# Nanobody replacements against intraflagellar transport protein 25 homolog

The nanobody covers a surface of intraflagellar transport protein 25 homolog made mostly of loops, where aromatic side chains lie among acidic and polar ones. All structures and binding outcomes here are computed rather than measured.

Target sequence: MLDVALASAGAQVVLATSSDENFPPENIIDGSGSTFWLTTGLFPQEFIISFTNLMNINNIRLLTTNVEGLSIERSVQNEPVNFEPLTEKVLEFVEGELQSEDIQVDATTAHHLRFVIKSGFDHFISIHRVNVNGSAVH

Starting nanobody: EVQLVESGGGLVQPGRSLTLSCAASGSISILDVMGWYRQAPGKQRELVAAIIGRSIYYADSVKGRFTISRDNAKNSIYLQMNSLRPEDTALYYCARYNLATGRLRYWGQGTQVTVSS

This is the structural model for those sequences.
């Protein structure tokens, strides 16, 4: 099992609904928890990660701040279209440290993951890292 | 202790203007969210305006009337409040929060703004 959501593994952020030039969406997949994507618009905000191929995925790990309502969708198409619901979470407010979620999604295939931040504990939220453990479907 | 010192509050008539200032201890970094919150008696504290880097947010109730600005040389942020209304009456707090290390929010003591005839 490898992190298939890394830029170094060929993943791309193909959509982000807002951006500040100092905190771009590519920071989500650079493998660093100290860089982040900053959302600058009204909720909902979303981003899409595309893998190099269709993947079997086991879990999704997130490091974030200020995220409250989160839904994750997946697509198995070659293009990032026809998303289907995968999971919904309400993250807890965490004082003084990043929010850390480990979401089990065993027996799931995806070529693309869509993350929808429905609400937050403050206007500005950040996504520091998304880690997706998985492997290519042969 | 992180220090944030608000100033510029007072009693003013409706339609007038005030400028609030917040001086921060130490340098304000690009990773800091700086914001103005207010709390009227019997109500919860609400976000009025916030700034990080070049990105700015205003609450709908103040948009077009209030302007947040930042002076990095003075480690300060300001809130220019124009066309003040009685419902703007509140204790105004400056807040600082660093995104790289999580949501540790530091607050000032607040400065009172009272809008009445």
């Amino acid at each position: 099992m490898l992190d298939v959501a890394l830029a170094s593994a060929g993943a791309q952020v193909v959509l982000a609904t807002s951006s500040d030039e100092n905190f771009p969406p590519e920071n989500i997949i650079d493998g660093s928890g100290s860089t982040f994507w900053l959302t600058t618009g009204l909720f909902p905000q979303e981003f899409i990660i595309s893998f190099t191929n269709l993947m079997n995925i086991n879990n999704i790990r997130l490091l974030t701040t200020n995220v409250e309502g989160l839904s994750i969708e997946r697509s198995v198409q070659n293009e990032p279209v026809n998303f289907e619901p995968l999971t919904e979470k309400v993250l807890e407010f965490v004082e003084g440290e990043l929010q850390s979620e480990d979401i089990q999604v065993d027996a799931t295939t995806a070529h693309h993951l869509r993350f929808v931040i429905k609400s937050g504990f403050d206007h500005f939220i950040s996504i520091h890292r998304v880690n997706v453990n998985g492997s290519a479907v042969h | 202790e992180v220090q944030l010192v608000e100033s510029g509050g007072g009693l003013v008539q409706p339609g007038r203007s005030l400028t609030l200032s917040c001086a921060a201890s130490g340098s304000i970094s690009i990773l800091d969210v700086m914001g103005w919150y207010r709390q009227a008696p019997g109500k919860q504290r609400e976000l009025v305006a916030a700034i990080i880097g070049r990105s700015i947010y205003y609450a709908d109730s103040v948009k077009g009337r209030f302007t947040i600005s930042r002076d990095n040389a003075k480690n300060s942020i300001y809130l220019q409040m124009n066309s003040l209304r009685p419902e703007d009456t509140a204790l105004y707090y400056c807040a600082r929060y660093n995104l790289a290390t999580g949501r540790l929010r530091y607050w000032g003591q607040g400065t009172q703004v009272t809008v009445s005839s």

Numbering runs sequentially along each chain, without an antibody scheme. Each design makes replacements in the running best, initially the starting nanobody, whose binding loops are CDR1, CDR2 and CDR3.

## A100T + G102Y

What follows from enlarging two small CDR3 residues?

The pair is predicted to weaken binding. Binder Ala100 and Gly102 only graze the target around Leu98, and the variant has no reliable placement. Crowding is possible, though neither replacement is tested alone.

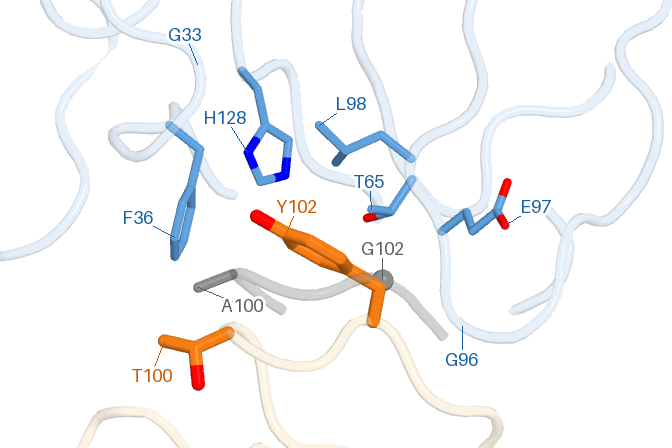
A100T + G102Y near target Phe36, Thr65 and Leu98, with old side chains gray, new ones orange and target residues blue. Each close-up shows one of several predicted models, with close polar atoms joined by dashes; the discussion ignores those that don't recur across predictions.

## L31M + A50I + Y57T

How does the nanobody fare with methionine in CDR1 and two branched residues in CDR2?

It comes out far behind in the prediction. Originally, binder Leu31 rests against target Phe23 and Phe36, Ala50 against Phe124, and Tyr57 against His123. The new arrangement is uncertain, but isoleucine may crowd Phe124, and threonine lacks tyrosine's reach.

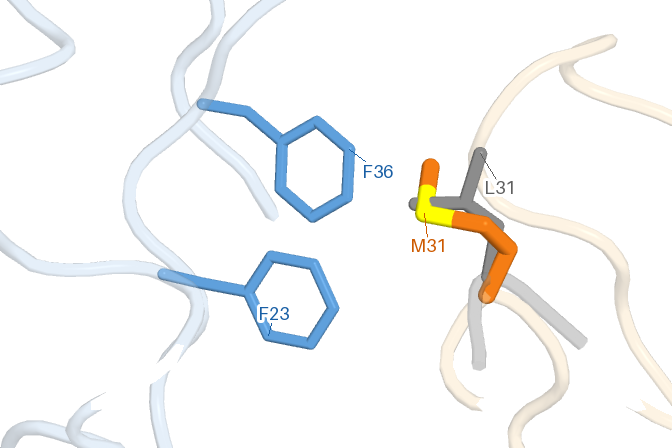
L31M beside target Phe23 and Phe36.

## S55H + R103K

What do a ring in CDR2 and a different positive side chain in CDR3 do?

Predicted binding stays about the same, so the start remains the running best. Binder His55 preserves serine's hydrogen bond to target Asp20 and its packing against Thr40 and Phe124, which may explain the tie. Binder residue 103 trades target Phe93 for Gly96.

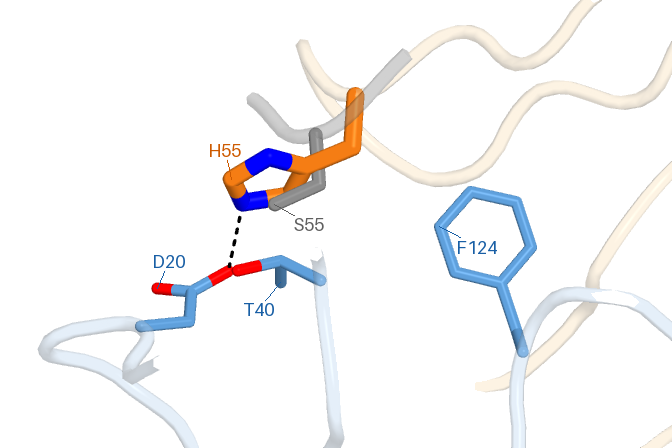
S55H with target Asp20, Thr40 and Phe124.

## L31S + L104R

What happens when leucines in CDR1 and CDR3 turn polar?

The modelled interaction gets much stronger, making this design the running best. Binder Ser31 keeps contact with target Phe36 but gives up Phe23. Binder Arg104 lies against target Glu95, which leucine only brushed, and positive charge plausibly suits that acidic loop. Binder Leu99 also gains contacts with target Thr65 and Ser126. Neither replacement can be credited alone.

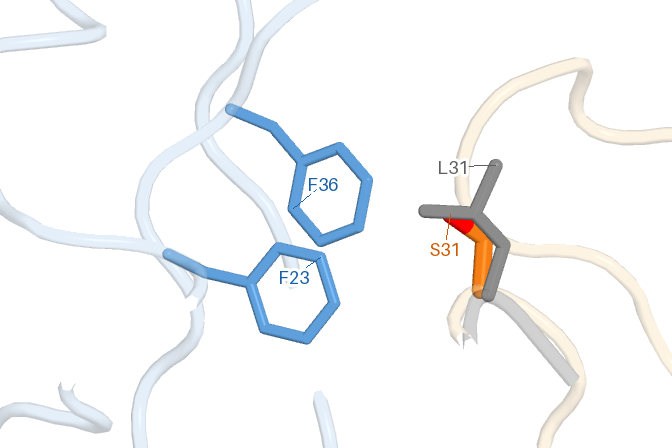
L31S beside target Phe23 and Phe36.

## Y57Q + R104H

How do glutamine in CDR2 and histidine in CDR3 compare with tyrosine and arginine?

They are predicted to weaken binding greatly. Binder Gln57 still meets target His123 and Phe124, even adding hydrogen bonds to His123. However, binder His104 lets go of target Glu95, and Leu99 loses Thr65 and Ser126. These CDR3 losses may outweigh the new bonds.

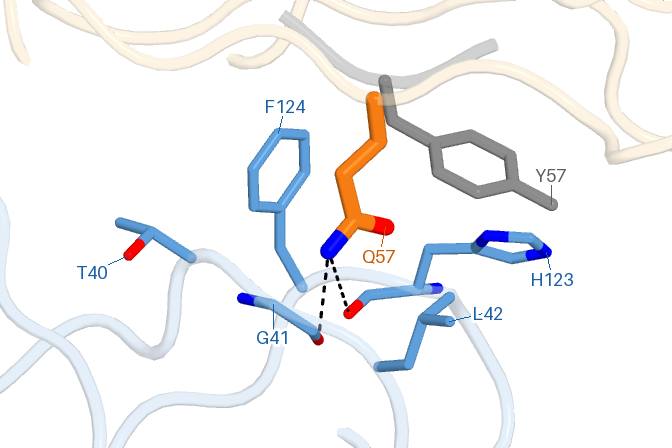
Y57Q near target Leu42, His123 and Phe124.

## V33S + T101I

What if CDR1 becomes more polar and CDR3 more hydrophobic?

The design falls far behind in the prediction and cannot be placed reliably. In the running best, binder Val33 sits against target Phe124, while Thr101 skims the target's Gly96 to Leu98. Serine may be a poor partner for the nonpolar ring.

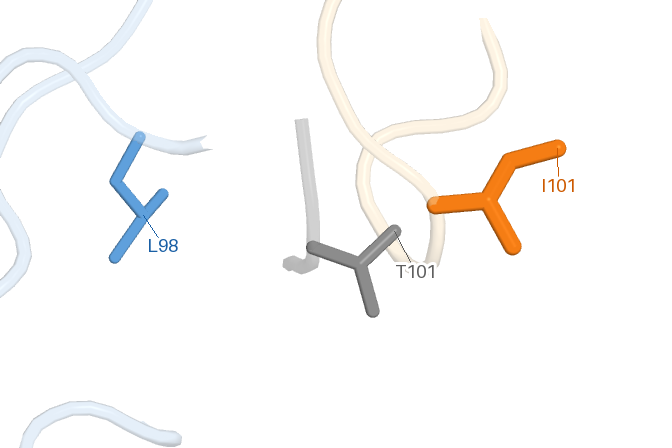
T101I beside target Leu98.

## I52Y + L99F + R103L

What comes of adding rings to CDR2 and CDR3 while removing a charge?

Predicted binding drops sharply. Binder Ile52 normally fits against target Phe23, Leu38 and Phe124, and Leu99 against Phe36, Thr65 and Ser126, while binder Arg103 makes little contact. The rings may be too bulky, although no dependable structure confirms this.

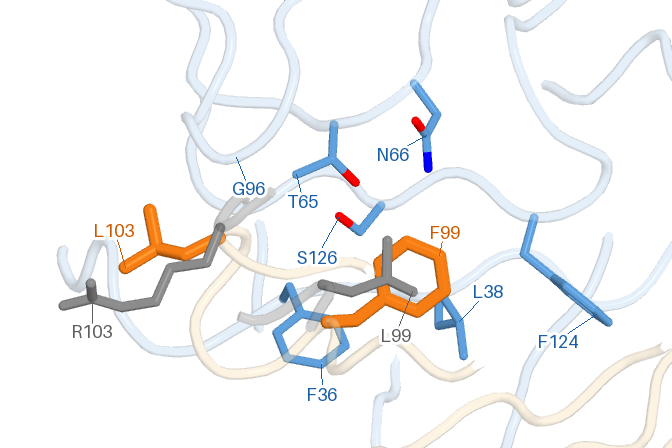
L99F + R103L near target Phe36, Thr65, Gly96 and Ser126.

## V33A + L99Y + T101R

How does a smaller CDR1 side chain combine with two larger ones in CDR3?

The modelled interaction gets much weaker, with no trustworthy arrangement. Alanine offers target Phe124 less surface than valine does. Tyrosine might also displace the binder backbone at position 99, which hydrogen-bonds to target Thr65 and His128 in the running best.

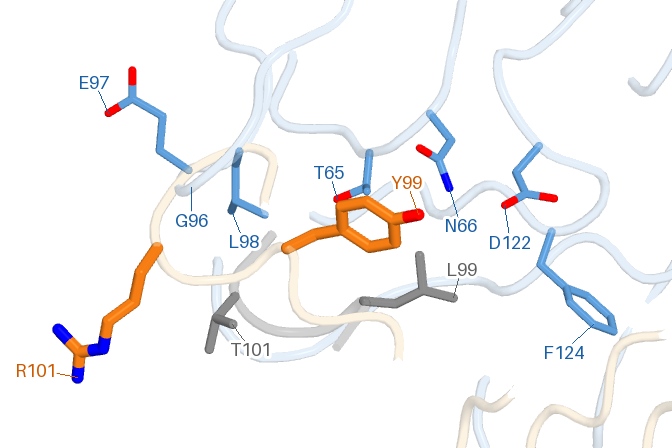
L99Y + T101R laid onto the earlier design's pose, near target Thr65, Glu97 and Phe124.

## V33M + L99N

What about methionine in CDR1 with asparagine in CDR3?

This pair is predicted to weaken binding severely, and the geometry is unresolved. Asparagine is close to leucine in size but polar, so it may suit target Phe36 poorly. Methionine could equally disturb valine's fit against target Phe124.

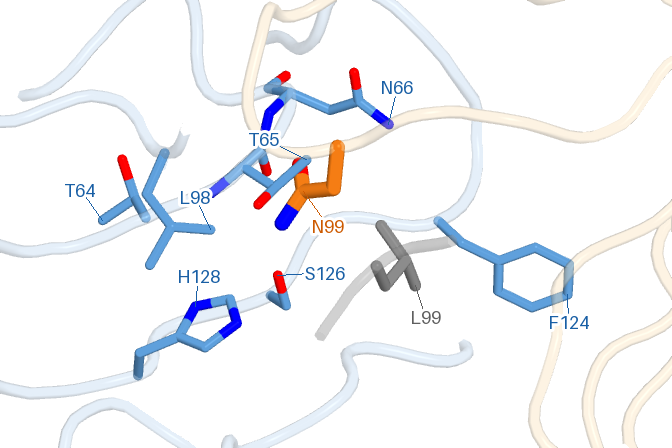
L99N laid onto the earlier design's pose, near target Thr65, Ser126 and His128.

## I30T + Y97H

What is the effect of smaller, more polar residues in CDR1 and CDR3?

The prediction is essentially level, and neither replacement is kept. Binder Thr30 largely loses isoleucine's packing against target Asn22 and Phe23, suggesting that this contact contributes little. Binder residue 97 only brushes the target around Asn66 in either form.

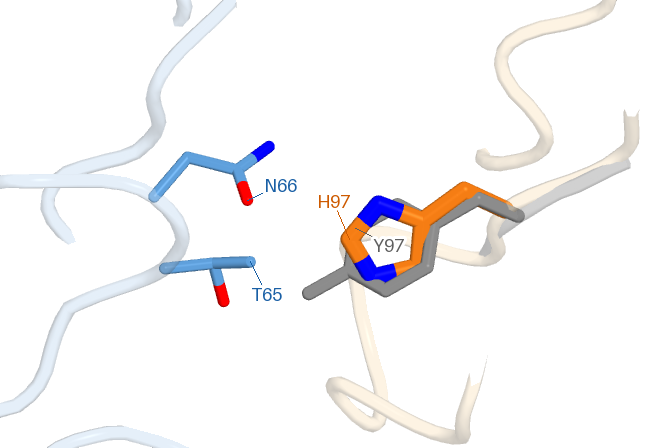
Y97H beside target Thr65 and Asn66.

## G53S + R105H

What results when CDR2 gains a hydroxyl and CDR3 swaps arginine for histidine?

The design comes out ahead in the prediction and becomes the running best. Where glycine had no stable contact, binder Ser53 hydrogen-bonds to target Asp20 and Asn22 and leans on Phe23. Binder His105 forfeits arginine's salt bridge with target Asp122 and a backbone hydrogen bond to Glu95. The serine's gains plausibly outweigh those losses.

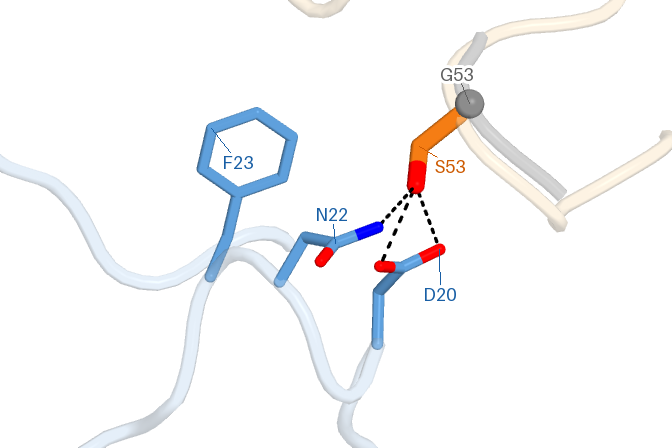
G53S with target Asp20, Asn22 and Phe23.

## Y57R + G102F + R103K

How does the interface respond to arginine in CDR2 with phenylalanine and lysine in CDR3?

The modelled interaction becomes far weaker, and the nanobody shifts. Binder Arg57 meets target Leu42 and His123 but loses Phe124. Binder Phe102 presses against target Thr65, Glu97, Leu98 and His128, while Lys103 loses the contacts arginine now makes with Asn66, Phe93, Gly96 and Phe121. CDR1 loses packing too, so accommodating the ring may compromise the wider fit.

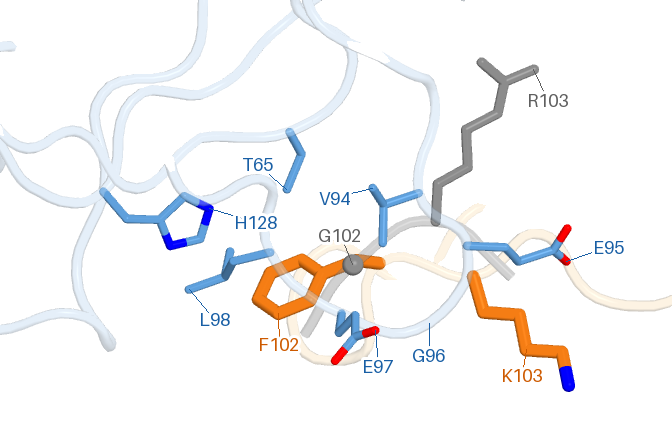
G102F + R103K near target Thr65, Gly96, Leu98 and His128.

## A50G + R103Q + H105K

What follows from trimming CDR2 and moving a positive charge along CDR3?

The combination is predicted to strengthen binding and is carried forward. Binder Lys105 forms a salt bridge with target Asp122, where histidine had no lasting contact. Binder Gly50 and Gln103 contact the target less than their predecessors, so the charge pair is the likeliest explanation, though it is not isolated.

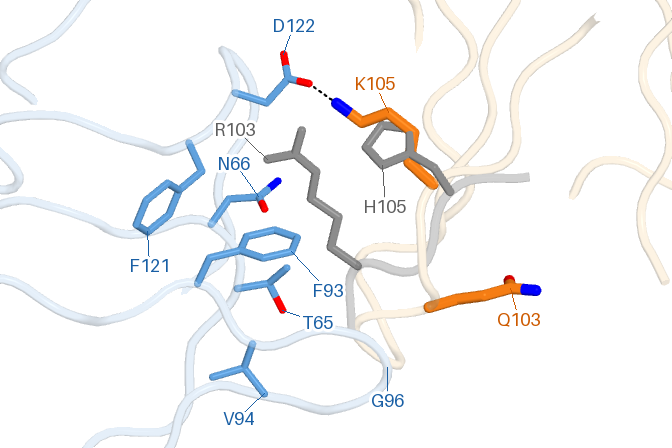
R103Q + H105K near target Asn66, Gly96 and Asp122.

## L99F + K105D

What do a ring and a charge reversal do within CDR3?

They put the design far behind in the prediction, without a credible placement. Aspartate would face target Asp122 with a like charge, probably turning attraction into repulsion. Phenylalanine may also overfill leucine's space against target Phe36, Thr65 and Ser126.

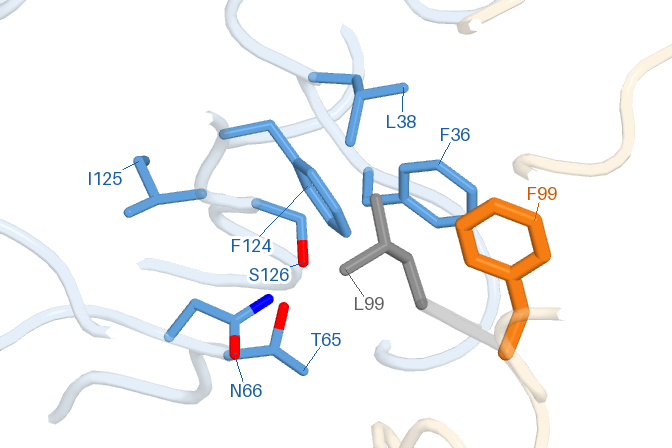
L99F among target Phe36, Thr65 and Ser126.

## Y57L + G102D + R104W

How does leucine in CDR2 fare alongside aspartate and tryptophan in CDR3?

Predicted binding is much weaker, and the new contacts are uncertain. In the running best, binder Gly102 bonds backbone to backbone with target Gly96, and Arg104 forms a salt bridge with Glu95. A more negative CDR3 probably suits this acidic loop poorly, while leucine removes the ring facing target His123 and Phe124.

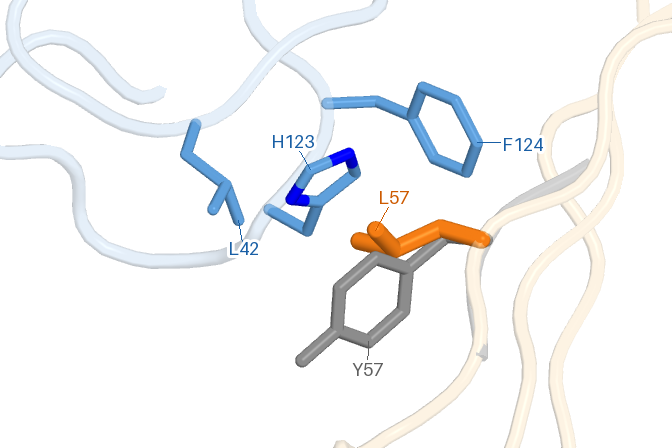
Y57L laid onto the earlier design's pose, beside target Leu42, His123 and Phe124.

## S55V + Q103H + K105Y

What happens with valine in CDR2 and two rings in CDR3?

The modelled interaction gets weaker. Binder Val55 cannot make serine's side-chain hydrogen bond to target Asp20, and Tyr105 offers Asp122 a hydrogen bond in place of a salt bridge. Binder His103 gains contacts with target Asn66 and Phe93, apparently without making up the difference.

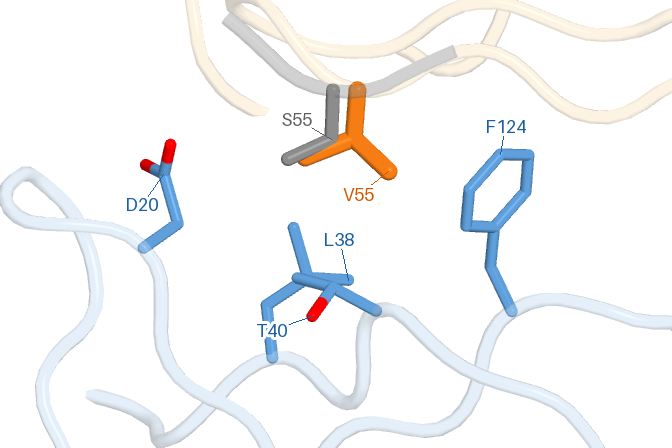
S55V near target Asp20, Thr40 and Phe124.

## What this target wants from a binder

The overall best carries L31S + A50G + G53S + R103Q + L104R + R105K and comes out far ahead of the start in the prediction, with a confidently modelled interface.

Its sequence: EVQLVESGGGLVQPGRSLTLSCAASGSISISDVMGWYRQAPGKQRELVAGIISRSIYYADSVKGRFTISRDNAKNSIYLQMNSLRPEDTALYYCARYNLATGQRKYWGQGTQVTVSS

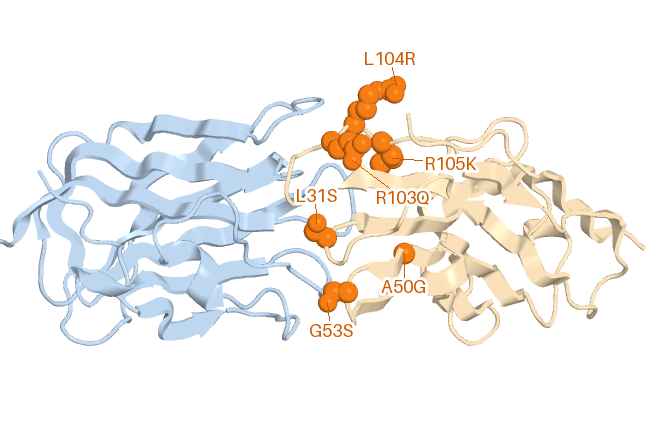
The whole final complex, with the target pale blue, the binder pale orange and side chains that differ from the start as orange spheres.

The predictions favor a snug hydrophobic center. Binder Val33, Ile52 and Tyr57 surround target Phe124, with the tyrosine also covering His123. Binder Leu99 fits against target Phe36, Thr65 and Ser126, and its backbone bonds to Thr65 and His128.

Around that center, they favor hydrogen-bond donors and positive charges facing the target's acids. Binder Ser53 and Ser55 bond to target Asp20, with histidine apparently tolerated at 55. Binder Arg54, Arg104 and Lys105 pair with target Glu21, Glu95 and Asp122 respectively, and framework Tyr37 also bonds to Asp122.

The predictions argue against replacing binder Val33, Tyr57 or Leu99, enlarging Gly102, or putting acidic residues opposite the acidic loops. Because every design combines replacements, these preferences remain inferences about individual positions.